The target is the chi subunit of DNA polymerase III from Aliidiomarina.

Target sequence: MATATFYLLDDIGDAQLLPFICQQVSHFFRQGQRVLVMAEDQAQAEALDELLWQLPVDAFVPHHLSGEGGQGSPVEISWPQQANAAMRQVVINLATQAPSVAARAQRVVDVVPVETTQRAAARERFKQYRQFGLQPHTAHAELTRN

Starting antibody Fv, numbered sequentially along each chain: VH: EVQLVQSGAEVKKPGASVKVSCKASGYTLTLPYSYWVRQAPGQGLEWIGEIYLPNMRINFNEKFKSRATLTVDTSTSTAYLELSSLRSEDTAVYYCARGNNMDYWGQGTLVTVSS VL: DIQMTQSPSSLSASVGDRVTITCKASQNVLGLLAWFQQKPGKAPKGLIRSASVRFSGVPSRFSGSGSGTDFTLTISSLQPEDFATYYCQQSSSAPFTFGQGTKVEIK

A model of the two together, with the target as the first chain:
Amino acid sequence: MATATFYLLDDIGDAQLLPFICQQVSHFFRQGQRVLVMAEDQAQAEALDELLWQLPVDAFVPHHLSGEGGQGSPVEISWPQQANAAMRQVVINLATQAPSVAARAQRVVDVVPVETTQRAAARERFKQYRQFGLQPHTAHAELTRN
Amino acid sequence: EVQLVQSGAEVKKPGASVKVSCKASGYTLTLPYSYWVRQAPGQGLEWIGEIYLPNMRINFNEKFKSRATLTVDTSTSTAYLELSSLRSEDTAVYYCARGNNMDYWGQGTLVTVSS
Amino acid sequence: DIQMTQSPSSLSASVGDRVTITCKASQNVLGLLAWFQQKPGKAPKGLIRSASVRFSGVPSRFSGSGSGTDFTLTISSLQPEDFATYYCQQSSSAPFTFGQGTKVEIK
């Protein structure tokens, strides 16, 4: 059954979003999953691309930005204007609107930010994932050193 | 260790304004929200609004938006609620709270509005 | 606005009883549901946040559960100091809204 997990950021704070996403990317990579990260925009995608070389500190995760020709990489980082048609098992979403590619994923990771207006956008994405036929649910976000 | 201390009780006439202060002490660096909540006598709790301190974004309950002003003086760690055009139904205890989840609460400030 | 409805409005119980209070939201609140305890003349005190996480220093007899629109606060063994009014609160959408409260009286 395809699922969407919304991680509540209230324990770690919104400033820890990108480190948390790096942890999630590493988790799915270690499970042998191919991952698409949908950033909010190109600037966030580039920030995450850079950060993923550094975090988690004990992990090496091969990855590329959409459009760079990194065809064998298990992780691709994209953004809405650079929509990627390639199917991946796992979609990690940072964009305000639910990405259409999530409708065909086996697993979706999304977040519920602390900031109030961003919570409203998360509620709309939650509804949209249910309309896609995913089973959305919430979980608590935790950062680990590993 | 974190404490929120509010200004004292106030008596006001209808049409006046009131400004309630809430001074935070202790370690507050990880408490990103400043909230205001009120409770009329014998009634439940009512959320007035919030400031998200990292970017100072304010959200109001629409019921209060035209009459309420929320500010924070970061140099003194003091939050303020100002409520104007007071009515008798504004008689309540006004609470401040801080954190992601209203983790810390002030002692409350009774505001009485009577003619 | 998201409406929060608590049940029951009041209850009486004996020390040692298991007490259950429910809270229903008019829309999915994404697990952003808190429980507060308020004693007469005092500010509210947080018990549970994010549906099931206890605030620091809250005794383990207090627990929260639920998801979506339906949530429960449980006091596993009621103590004399648990006489209070309990409020649920959603923080998924502004305005944040509280339930009407549940008054717990000790026999």

However plausible they look, all structures and binding effects here are computed, not measured.

If the binder takes on VH Y52Q + VL L30Y, its engagement with the target is predicted to be severely impaired. In the starting design, VH Y52 in CDR-H2 rests against target E115, while VL L30 in CDR-L1 nestles among target V112, A122, R123 and F126. The variant cannot be placed on the target with any confidence, so there are no new contacts to compare. Losing an aromatic ring at one site or crowding the other could be responsible, and this pair does not separate the two. The starting design remains the incumbent.

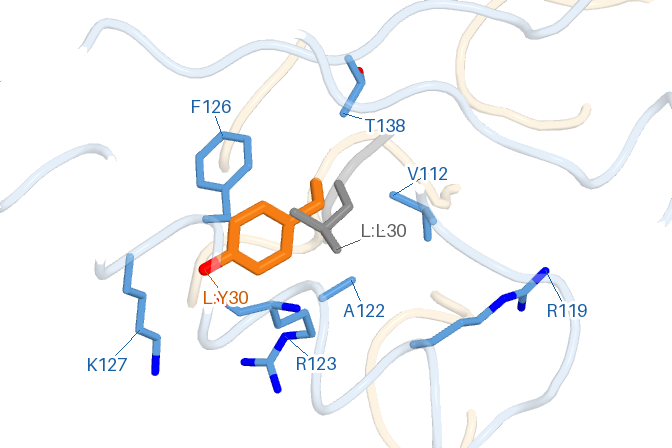
VL L30Y laid onto the earlier pose near target V112, A122, R123 and F126, with the old side chain gray, the new one orange and target residues blue. Only one of the repeated predictions is pictured each time, with dashes for its possible hydrogen bonds; the discussion ignores those that don't recur across predictions.

Predicted affinity following VL S50Q, with the incumbent as reference, increases. The serine in CDR-L2 hydrogen-bonds to target D10. Glutamine instead lies against target L8, D10 and H140 and hydrogen-bonds to H140, suggesting that its extra length lets it bridge a loop and the nearby strands while still offering a polar tip. Elsewhere, VH N55, VH R57 and the VL S92 backbone gain hydrogen bonds to target E115, T117 and R123, respectively. VL Q27 and N28 lose their bonds to R123, and VL R49 loses its salt bridge to D10. This variant becomes the incumbent.

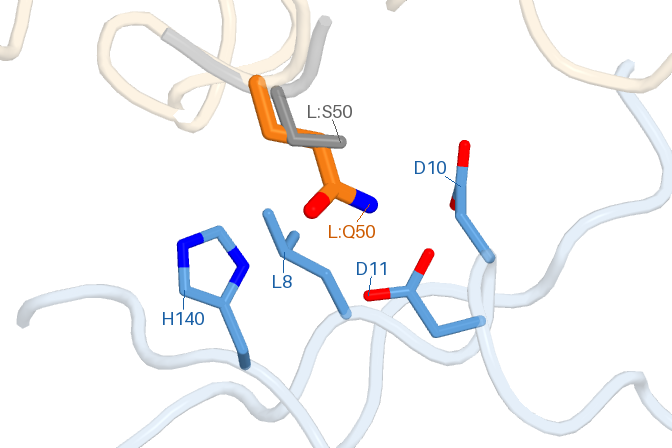
VL S50Q with target L8, D10, D11 and H140.

In terms of modelled binding, VL A94V leaves the binder on par with the incumbent. The alanine in CDR-L3 only grazes target T116, whereas valine makes proper contact, and VL S52 picks up a hydrogen bond to target H140. There seems to be room for a branched side chain, but filling it brings no clear benefit here. The incumbent stays.

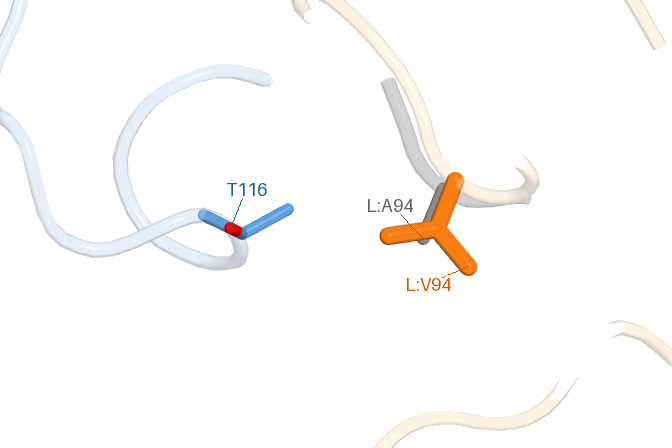
VL A94V beside target T116.

What happens to predicted binding with VL S93D is that it stays put. This CDR-L3 serine hydrogen-bonds to target R123, so an acid might seem a natural partner. Yet the aspartate merely lies against the arginine without forming a salt bridge, and VH N55 loses its bond to target E115. Opposite charges need suitable geometry as well as proximity to pair. The substitution is not kept.

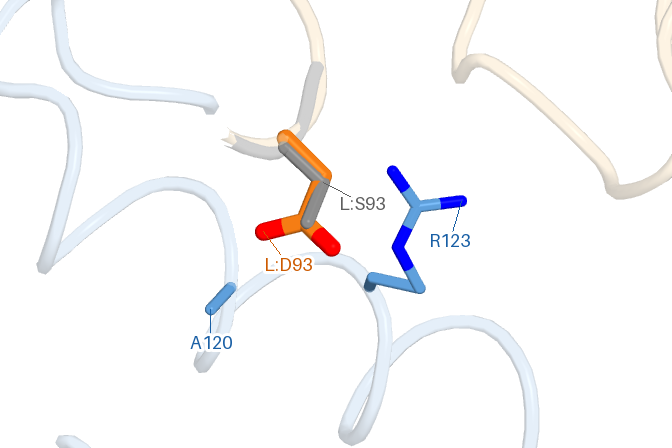
VL S93D with target A120 and R123.

In silico, the VL S92Q variant's affinity declines relative to the incumbent. The CDR-L3 serine holds target R123 through both its backbone and its side chain. Glutamine gives up those hydrogen bonds, leaning on R123 and bonding to the backbone of target R119 instead. VH N59 and VL Q27 gain contacts, but VH Y33 and R57 lose bonds to target T116 and T117, and VL L30 leaves target V112. The longer side chain may unsettle the fit along this helix, and it is discarded.

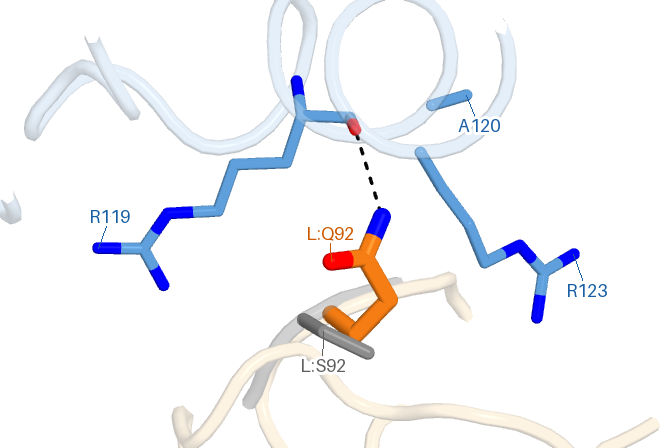
VL S92Q with target R119, A120 and R123.

As for VL L32D + VL S92T, the binder ends up binding worse in the prediction. It also adopts a different pose. VL L32 in CDR-L1 covers target L8 and R119, whereas the aspartate lies against target F126. The threonine lacks the serine's bonds to target R123 and only brushes F126, P136, H137 and T138. Putting a charge in place of a hydrophobic contact could be costly, as could branching at position 92, but neither is tested alone. The incumbent stands.

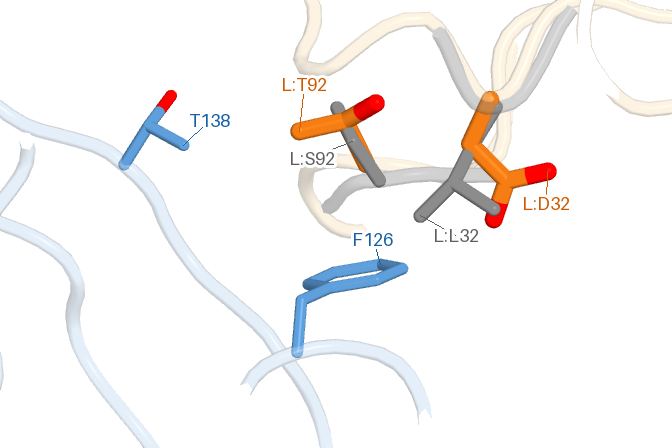
VL L32D + VL S92T near target F126 and T138, with the old binder laid onto the new pose.

If the binder takes on VL V53W + VL A94V, its engagement with the target is expected to be enhanced. In CDR-L2, tryptophan takes over the valine's contact with target H140, offering a broader surface to the histidine ring. VL V94 again meets target T116. Because A94V alone made little difference, the tryptophan is the likelier source of the gain, although the two may cooperate. VH Y33, N59 and N100 add contacts with target E115, T116 and D10, respectively, while Y33 loses a bond to the V114 backbone and VL L30 leaves A122. Both substitutions enter the incumbent.

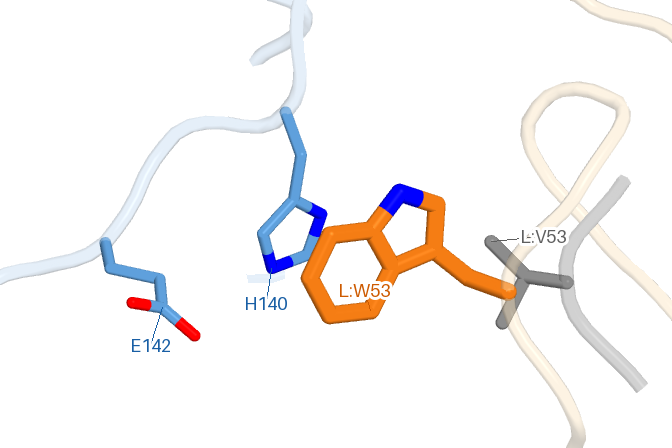
VL V53W with target H140 and E142.

Computed affinity following VL L30Y alone decreases sharply against the incumbent. The leucine fits against target V112, R123 and F126, but tyrosine finds no stable contact and the pose shifts. The effect reaches VH, where Y33 loses target E115 and R57 loses both its salt bridge to E115 and its hydrogen bond to T117. This patch appears to suit a compact aliphatic side chain and not a long, rigid ring with a polar tip. L30Y could therefore account for much of the first variant's loss. Leucine stays.

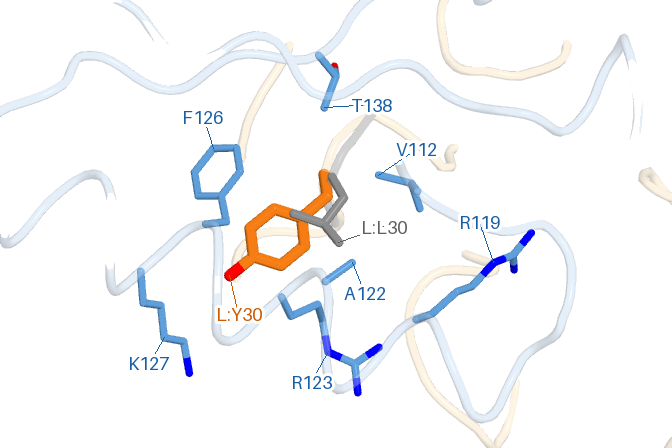
VL L30Y with target V112, R119, A122, R123 and F126.

In terms of binding the target, VH R57E + VL L30Y is predicted to make the binder far inferior to the incumbent. No reliable pose emerges. VH R57 in CDR-H2 normally pairs with target E115 and bonds to T117, while VL L30 supplies its hydrophobic contact. A glutamate facing E115 should be repelled, but L30Y is already very damaging alone, so the cost of reversing the charge is unknown. Neither substitution is kept.

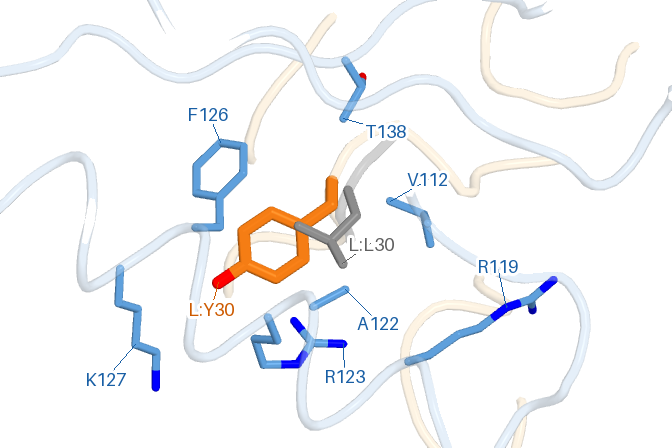
VL L30Y laid onto the earlier pose near target V112, R123 and F126.

What happens to modelled binding with VL S91I is that it goes down steeply. This CDR-L3 position hydrogen-bonds to target R119 through its backbone. Isoleucine keeps that bond and adds side-chain contact with R119. Elsewhere, VH Y33 and VL Q50 gain contacts with target V114 and H140, but Y33 loses E115, and VH N59 and N101 lose bonds to T116 and D11. Extra bulk may disturb how the two chains sit on the target, outweighing the local gain. The incumbent is unchanged.

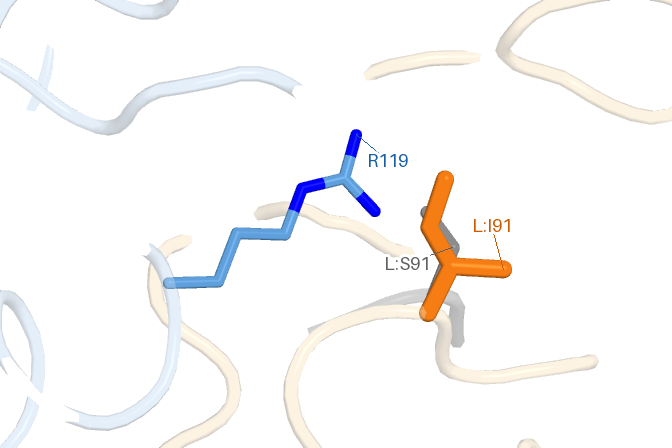
VL S91I beside target R119.

In silico, the VL S91N variant's affinity falls far below the incumbent's. The backbone bond to target R119 again survives. VL Q50 and W53 gain contacts around target D11, H140 and E142, while VL N28 loses its backbone bond to R123. These changes do not readily explain so large a drop. Since polar and nonpolar replacements both fare badly, the serine's small size is probably what matters, and it is retained.

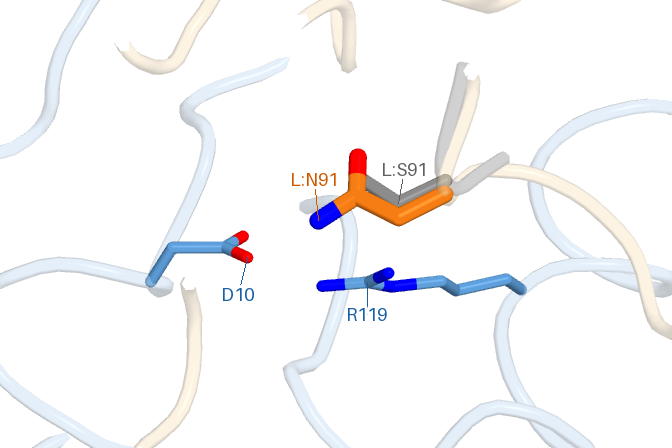
VL S91N with target D10 and R119.

As for VH N55R, the binder is predicted to end up binding much worse. In the incumbent, this CDR-H2 asparagine has only a marginal contact with target E115, and arginine comes no closer to forming a salt bridge. VH N59 loses its bond to target T116, while VL Q50 and W53 gain contacts around H140 and E142. The contacts leave the size of the loss unexplained, though a second positive charge close to VH R57 may be unwelcome. Asparagine stays.

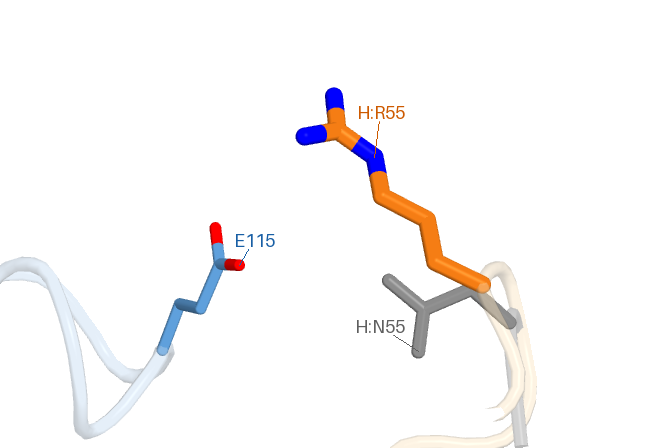
VH N55R beside target E115.

If the binder takes on VL W53S, its engagement with the target will likely be impaired. Serine replaces the tryptophan's broad contact with target H140 by a hydrogen bond. VL Q50 rearranges its contacts with H140 and gains a bond to target D11, while VH N101 loses its own bond to D11. With tryptophan apparently outperforming both valine and serine, covering the histidine seems to be worth more than a small polar contact. Tryptophan is retained.

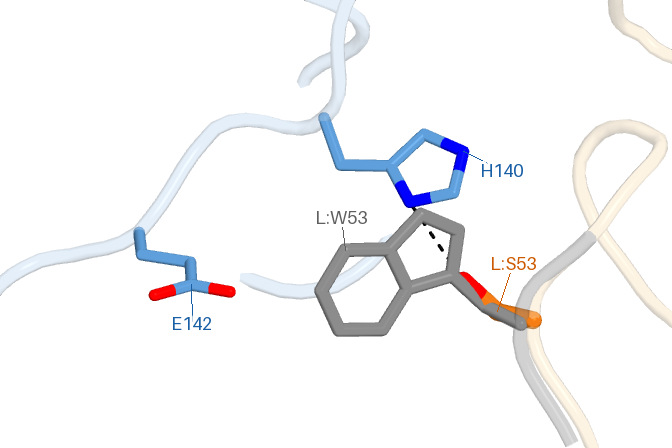
VL W53S with target H140 and E142.

Predicted affinity following VH P32E, with the incumbent as reference, increases. The proline in CDR-H1 has no consistent contact with the target. Glutamate reaches target G13 and V114 and hydrogen-bonds to the backbone of D14, and VH Y52 gains a bond to D14 as well. The new carboxylate sits near the like charge of D14, but engaging this loop evidently may outweigh the repulsion. Removing proline could also free the binder's backbone. The substitution is carried forward.

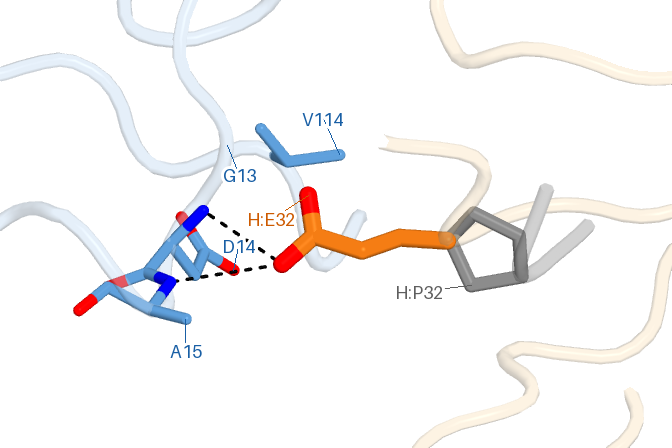
VH P32E with target G13, D14, A15 and V114.

The best design overall carries VH P32E + VL S50Q + VL V53W + VL A94V. It has a confidently modelled interface and is predicted to bind far better than the starting design.

Final sequence: VH: EVQLVQSGAEVKKPGASVKVSCKASGYTLTLEYSYWVRQAPGQGLEWIGEIYLPNMRINFNEKFKSRATLTVDTSTSTAYLELSSLRSEDTAVYYCARGNNMDYWGQGTLVTVSS VL: DIQMTQSPSSLSASVGDRVTITCKASQNVLGLLAWFQQKPGKAPKGLIRQASWRFSGVPSRFSGSGSGTDFTLTISSLQPEDFATYYCQQSSSVPFTFGQGTKVEIK

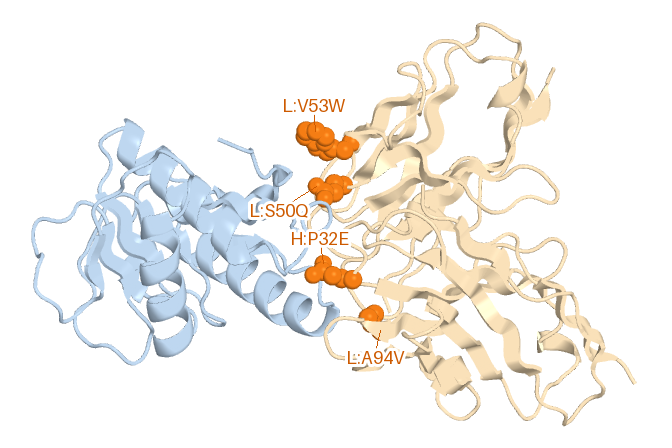
The final complex, with the target pale blue, the binder pale orange and side chains that differ from the start as orange spheres.

For this target, the predictions favor a binder that holds the V114 to T117 stretch with aromatic and polar groups, here VH Y33, E50, Y52, N55, R57 and N59, with VL V94 and F96 against T116. Along the target helix bearing R119, R123 and F126, they favor leucine at VL 30 and small serines at VL 91 and 92, with VL L32 reaching across to L8. Target H140 is best served by a long polar side chain at VL 50 and a broad aromatic one at VL 53. The acidic target loop from D10 to D14 accepts VL R49, VH N100 and N101, and even a glutamate at VH 32 that reaches its backbone.

The predictions argue against tyrosine at VL 30, larger side chains at VL 91 or 92, serine at VL 53 and arginine at VH 55. They also give no reward for simply placing an opposite charge near a target residue, since neither VL D93 nor VH R55 forms a salt bridge.